The starting design was a nanobody of 125 residues, set against a methyltransferase domain-containing protein from Actinomycetes. All structures and outcomes here are computed predictions, untested by experiment.

Target: MGKKQKFDGLSEDYDQYRPRYPEEFFRKIAAEISAFPEVTVVDAGAGTGIALEGLRPALGEAVGYLAVDVSEDMVDRGREKFPDVRWTVGAAEPFIEGLDAPVQLVMAAQAYQWMDRPRFVTACVAALAPGGLLAVMQNNRDYTLSAFLDAYETLLELHSPGYTRRYRDFDVAGELASGFDPTGGHVGVSVLTWRRRVDVADFVRMAASSTQVRRAADQEGVGFLDRVRELCEAHARDGRLEIAYRSELFLGHRG

Starting nanobody: QVQLQESGGGTVQPGGSLKLSCSAAPESSSNILMWGWFRQAPGQEREFVAGISKFGPFTYYADSVKGRFTISRDNAMNAVYLQMNSVKAEDTAVYYCAADPVLGDRFRESDFDYWGQGTQVTVSS

Predicted structure:
Amino acid sequence: MGKKQKFDGLSEDYDQYRPRYPEEFFRKIAAEISAFPEVTVVDAGAGTGIALEGLRPALGEAVGYLAVDVSEDMVDRGREKFPDVRWTVGAAEPFIEGLDAPVQLVMAAQAYQWMDRPRFVTACVAALAPGGLLAVMQNNRDYTLSAFLDAYETLLELHSPGYTRRYRDFDVAGELASGFDPTGGHVGVSVLTWRRRVDVADFVRMAASSTQVRRAADQEGVGFLDRVRELCEAHARDGRLEIAYRSELFLGHRG
Amino acid sequence: QVQLQESGGGTVQPGGSLKLSCSAAPESSSNILMWGWFRQAPGQEREFVAGISKFGPFTYYADSVKGRFTISRDNAMNAVYLQMNSVKAEDTAVYYCAADPVLGDRFRESDFDYWGQGTQVTVSS
């Protein structure tokens, strides 16, 4: 009864709204590097270490973790969450270029789109041991599988200056292949689609704090958030929205 | 449609332990993204006990069972478990397994489409 309106400490953590990755992706990563007697992992663009939550159980003990993120605030939160991980504030590309020993895994979870991608891939190829792995993971809302998401993206494109829903529309597999194929390696791709049910009030609250909604509201005035709410309500069932997601794992295998 | 089967119910003394299991049949299973345990004592409404999602490490518990019950899952076996420790008389109820193919941010009864038949747990001295 009262549980409907209470989610205590852990459930109220804002981290719960950030995308998580399928366990299958971490199991696949673990299997691909299982032959290494020692493993060092770089979490590039680590944020607070959300991807480490899934990766660490899959790899088990005796693994060294390095995490790098440009945001001091995120790194501080990550240190509290994972004190046994070596955290660095900085950009991923120069951090990886500066490594003094080969690593077995570089992981970029929800971070690759913000990097200097050709530089990053080149740096990873150079830093990885032969047989090592670059894992790029993305969790994106999939507007192709949801009428609500399609309408929401359309609303943002009409009112947020310069915004396009295609800002992540680039060929990750092709970019990795350019770096890894010459090593005698290869690229693998895994995809999972899934759905999440979110209360309208919660979605509107999260949307109100997002960059694109704030930019649209700055241009259109205070009524824009009412438009967002009205759109959500038009697509809701029992006060809830179903949000489609697409999780993608791109693996660059170094020869 | 997903068929759920609970097992492990029975009689236990106060302070004792019991482990409940729930699985979905392989041919009827799909992308189950969240699992829940609910319970219903005679004359009471069904109440949430514990929940777990397929993604991430987070587990969720009703205040009345925190520290005593542990939920866990086995994605390969398409199964969820409830380890009940330090049980009390008030834990006596029919326990229901619930599952849903859509990940929820909340563990309300209305957020689950699939339900097991229930298994009786009786705590008696």

Numbering runs sequentially along each chain. The nanobody's CDR3 lay along a target strand, where L103 formed backbone hydrogen bonds with R195 and R197, and charged neighbours made salt bridges around it. From CDR2, F55 rested on the target's P22 and W194, and F58 on R20. L33 of CDR1 also touched W194, while framework residues R73 and N75 reached the target's E23.

## Mutant 1: L103P/S110E

Predicted affinity fell sharply with L103P/S110E. The mutant could not be placed reliably on the target. Proline lacks an amide hydrogen, so it probably disrupted L103's backbone pairing, although S110E, which replaced a hydrogen-bond partner of the target's R240, may have contributed.

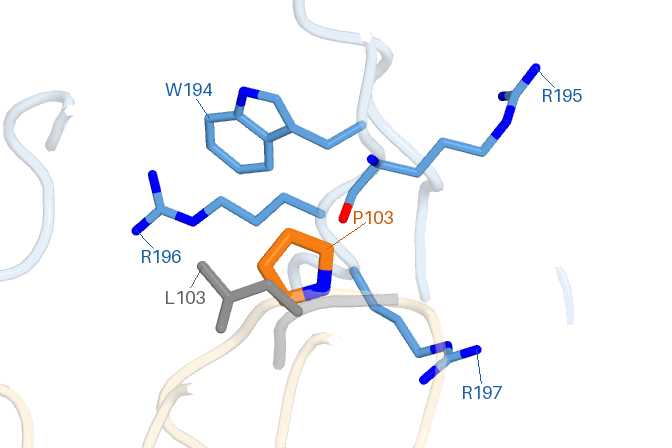
L103P overlaid on the earlier pose beside target W194 to R197, with the old side chain gray, the new one orange and target residues blue. Throughout, dashed lines are the polar contacts of just the one model drawn; some don't hold up in repeat predictions, and the text doesn't count them.

## Mutant 2: K54G/V102I

K54G/V102I was favored by the calculation and became the running best. In CDR2, glycine gave up K54's salt bridge with the target's E24. In CDR3, I102 kept valine's contacts with R195, R196 and R197 but not E242, and nearby R106 lost its bridge to D202. These losses do not explain the gain. Isoleucine may have covered the strand better, or glycine may have relaxed CDR2, but neither was tested alone. Both were carried forward.

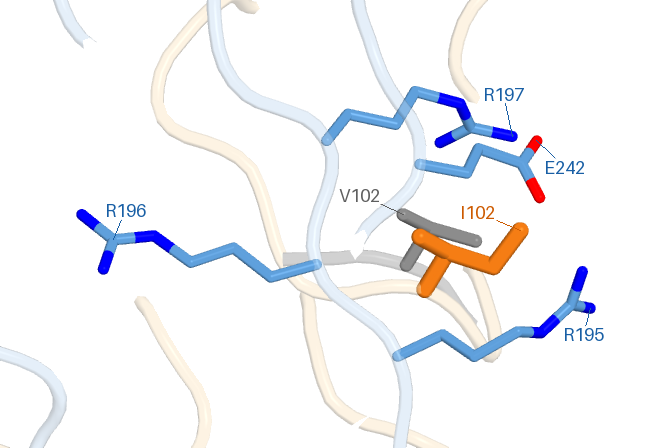
V102I beside target R195, R196, R197 and E242.

## Mutant 3: F58R

F58R was expected to be a much weaker binder than the running best. No dependable pose emerged. The CDR2 phenylalanine had lain against the target's R20, and an aromatic ring suits an arginine's flat, charged end. A second arginine would plausibly bring repulsion instead.

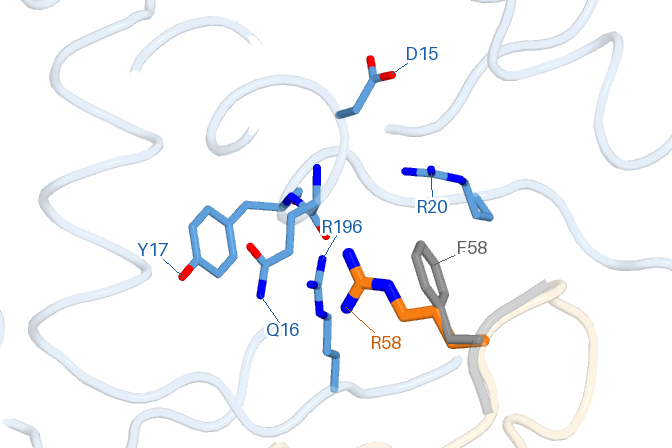
F58R overlaid on the earlier pose, near target D15, Q16, Y17 and R20.

## Mutant 4: P57T/L103I

With P57T/L103I, predicted affinity was about the same, and the running best stood. T57 lost proline's contact with the target's E53, while I103 preserved leucine's backbone bonds and its contacts with W194 and R196. The pose shifted: binder D105 and R106 gained salt bridges with R196 and D202, but L33, F58 and R73 lost their partners, and R106 neared the like-charged R205. Gains and losses may have cancelled.

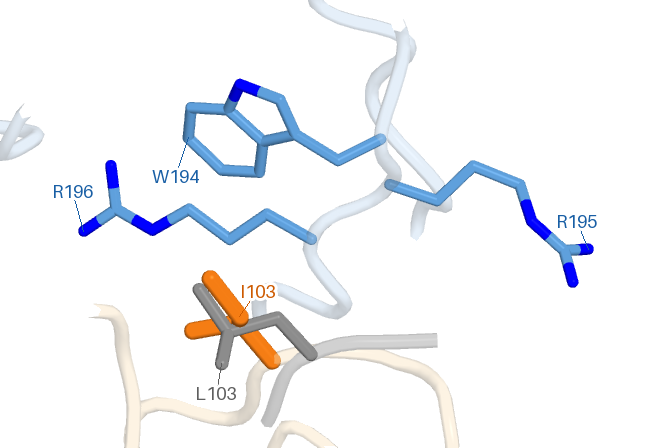
L103I beside target W194, R195 and R196.

## Mutant 5: L33W

The calculation strongly disfavored L33W. Leucine had touched the target's W194, whereas tryptophan met L192 instead. The large ring probably did not fit leucine's space, and a regained salt bridge from binder R106 to D202 did not compensate.

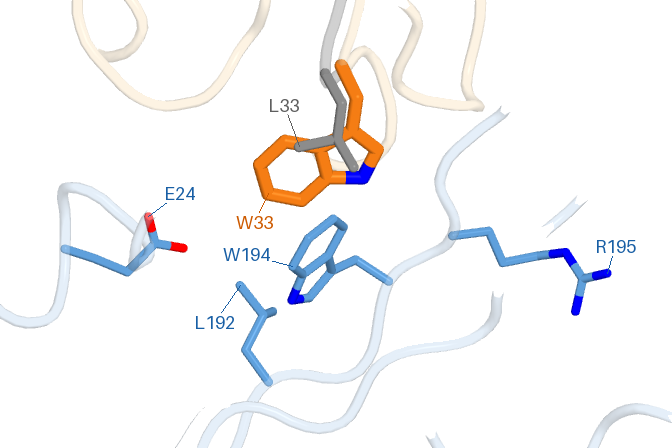
L33W near target E24, L192, W194 and R195.

## Mutant 6: F55V

Predicted affinity was far lower for F55V. In the running best, F55 touched the target's R20, Y21, P22 and W194, but valine reached only R20. It seems to have been too short to span this largely hydrophobic patch.

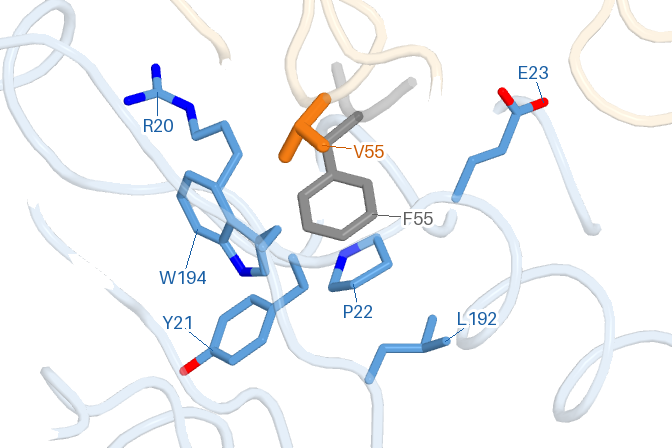
F55V near target R20, Y21, P22 and W194.

## Mutant 7: F55Y/D111E

F55Y/D111E brought a steep fall in predicted affinity. Its placement on the target was uncertain. Tyrosine added a hydroxyl to a ring that sat among several target residues, and glutamate lengthened the CDR3 side chain that bridged to R240. Either modest change might have upset a close fit.

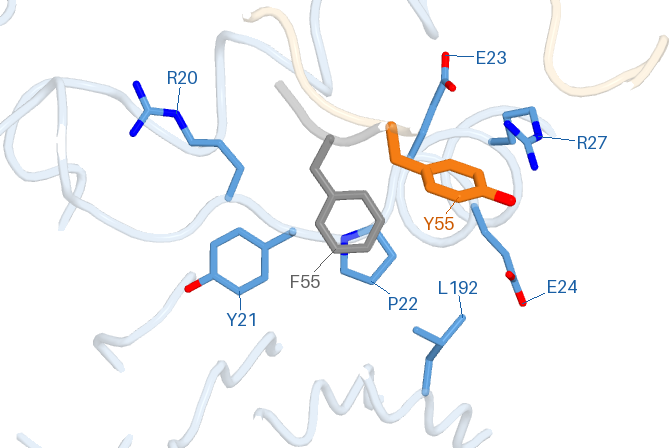
F55Y overlaid on the earlier pose, near target R20, Y21, P22 and E23.

## Mutant 8: L33S/D111W

L33S/D111W was heavily disfavored by the calculation. No binding arrangement could be trusted. Serine offered little to replace leucine against the target's W194, and tryptophan removed the charge that paired with R240. Their separate costs remained unknown.

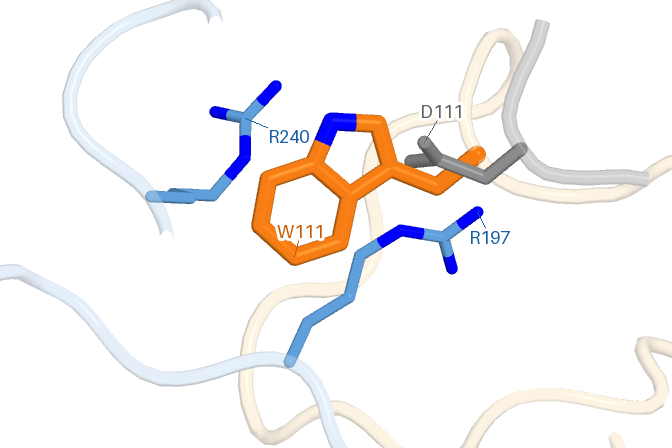
D111W beside target R197 and R240.

## Mutant 9: R106L

For R106L, predicted affinity was lower. This CDR3 arginine had leaned on the target's D199 and formed a salt bridge with it. Leucine touched K4 and R240 instead, in a shifted pose, suggesting that nonpolar contact was a poor exchange for the charge pair.

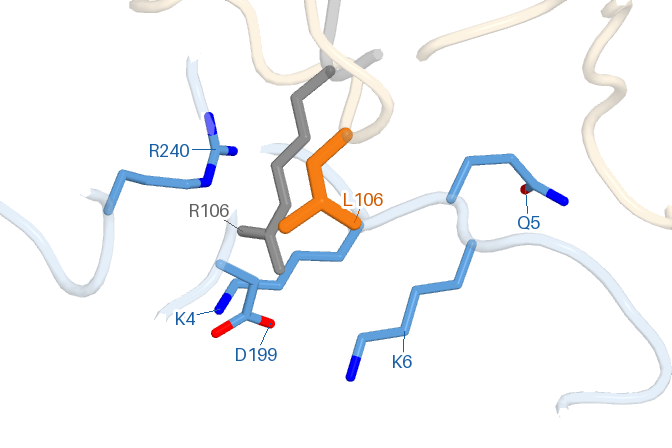
R106L near target K4, D199 and R240.

## Mutant 10: F58I/D100R

The F58I/D100R mutant was expected to bind far more weakly. The prediction did not settle on a pose. Isoleucine removed the ring beside the target's R20, while D100R turned R197's salt-bridge partner into a like charge. Either could account for the drop.

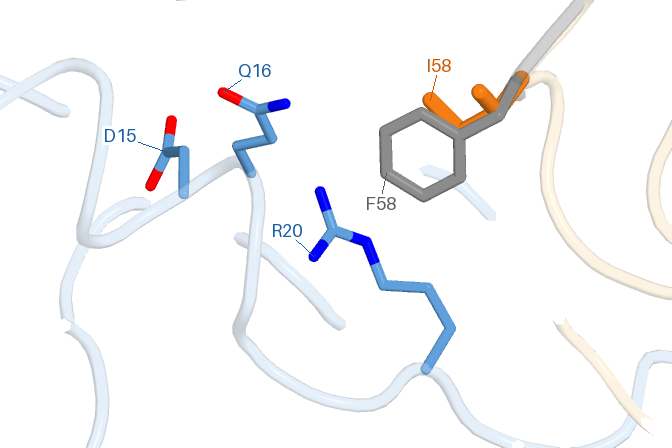
F58I overlaid on the earlier pose, near target D15, Q16 and R20.

## Mutant 11: I102E/L103I

Predicted affinity dropped a long way with I102E/L103I. The nanobody adopted a different pose, and both residues left the R195 to R197 stretch. E102 bridged to the target's K28, while I103 lay among E24, F25, K28, S190 and L192. Since I103 had kept the strand pairing in mutant 4, glutamate was the likelier cause. Despite the nearby arginines, position 102 appeared to need a hydrophobic side chain.

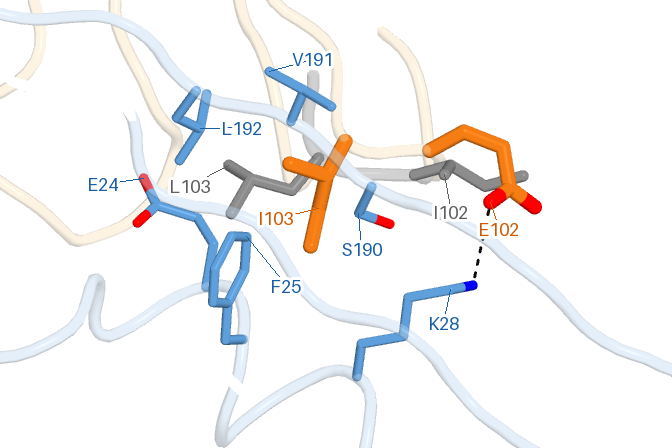
I102E/L103I near target E24, F25, K28 and L192, with the old binder overlaid on the new pose.

## Mutant 12: P57K/D111N

The calculation came out strongly against P57K/D111N. It gave no reliable placement. Lysine might have paired with the target's E53, but it replaced a proline that could have shaped CDR2. Asparagine kept D111's size while removing the charge facing R240. The two effects could not be separated.

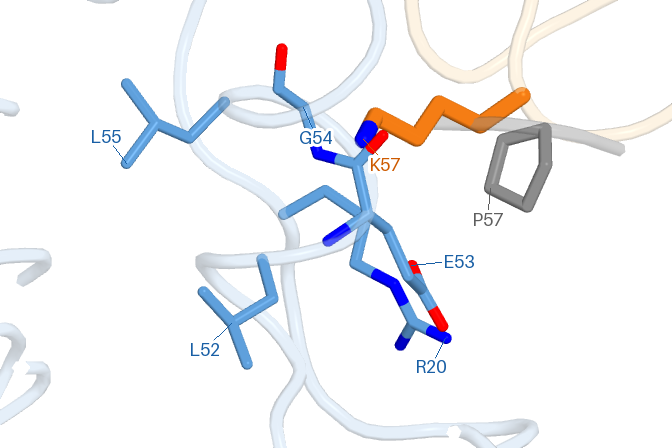
P57K overlaid on the earlier pose, near target R20, L52 and E53.

## Mutant 13: L103F/R106D

L103F/R106D was expected to be a weaker binder. F103 retained the backbone bonds and the contact with the target's R196 but lost W194. D106 exchanged the bridge to D199 for one to R240, and binder R108 and D111 gained contacts with R240 and R197. As in mutant 9, losing the D199 pairing may have mattered, though phenylalanine could share the cost.

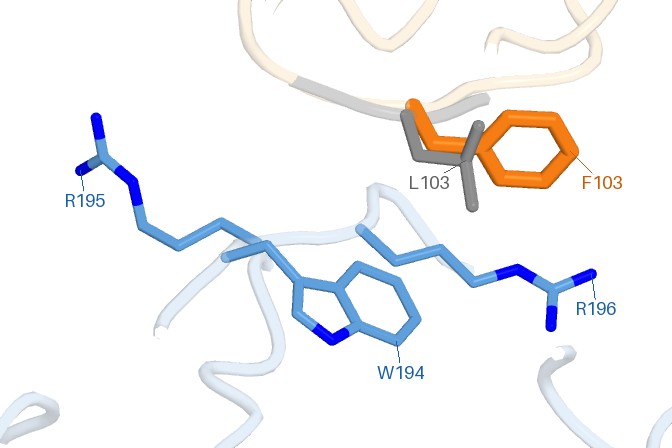
L103F beside target W194, R195 and R196.

## Mutant 14: F55I

Predicted affinity rose with F55I, making it the running best. Isoleucine kept the contacts with the target's R20, P22 and W194, giving up only Y21. One carbon larger than valine, it apparently spanned the patch that valine could not. The contacts do not show why it surpassed phenylalanine, though a compact side chain may have fitted more comfortably.

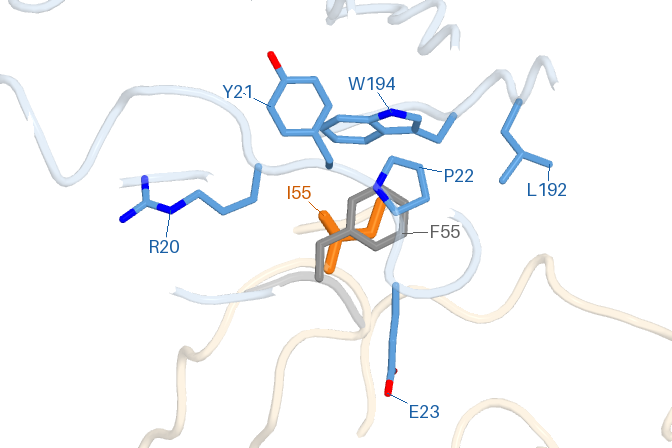
F55I near target R20, Y21, P22 and W194.

## The final design

The best design overall carried K54G/F55I/V102I. Its predicted affinity was far higher than the starting design's, and its interface was modelled with moderate confidence.

Final nanobody: QVQLQESGGGTVQPGGSLKLSCSAAPESSSNILMWGWFRQAPGQEREFVAGISGIGPFTYYADSVKGRFTISRDNAMNAVYLQMNSVKAEDTAVYYCAADPILGDRFRESDFDYWGQGTQVTVSS

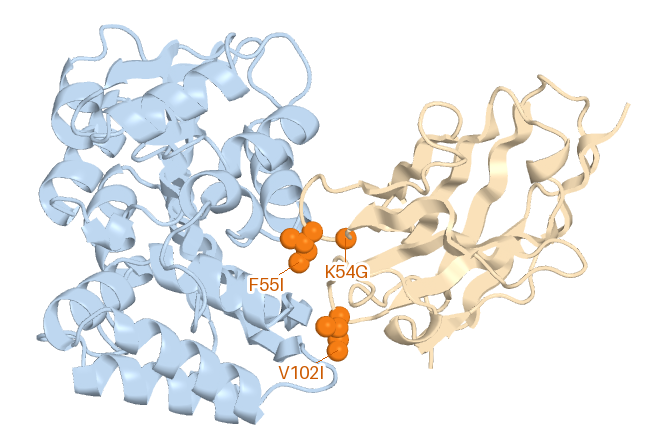
The final complex, with the target pale blue, the binder pale orange and side chains that differ from the start as orange spheres.

## What this target wants

The predictions favored a CDR3 backbone paired with the target's R195 and R197, with hydrophobic residues at binder positions 102 and 103. Isoleucine suited 102, and leucine or isoleucine preserved the pairing at 103. Mutants with glutamate at 102 or proline at 103 fared badly.

At the target's R20, P22 and W194, the predictions favored isoleucine at binder position 55, then phenylalanine, with valine seemingly too small. They also favored phenylalanine over arginine at 58, facing R20, and leucine over bulky tryptophan at 33, facing W194. The salt bridge from binder K54 was dispensable.

Around these contacts, the predictions favored keeping complementary charges: binder R106 with target D199, D100 with R197, and D111 with R240. The evidence was clearest for R106, since the two aspartates were only ever changed alongside another substitution.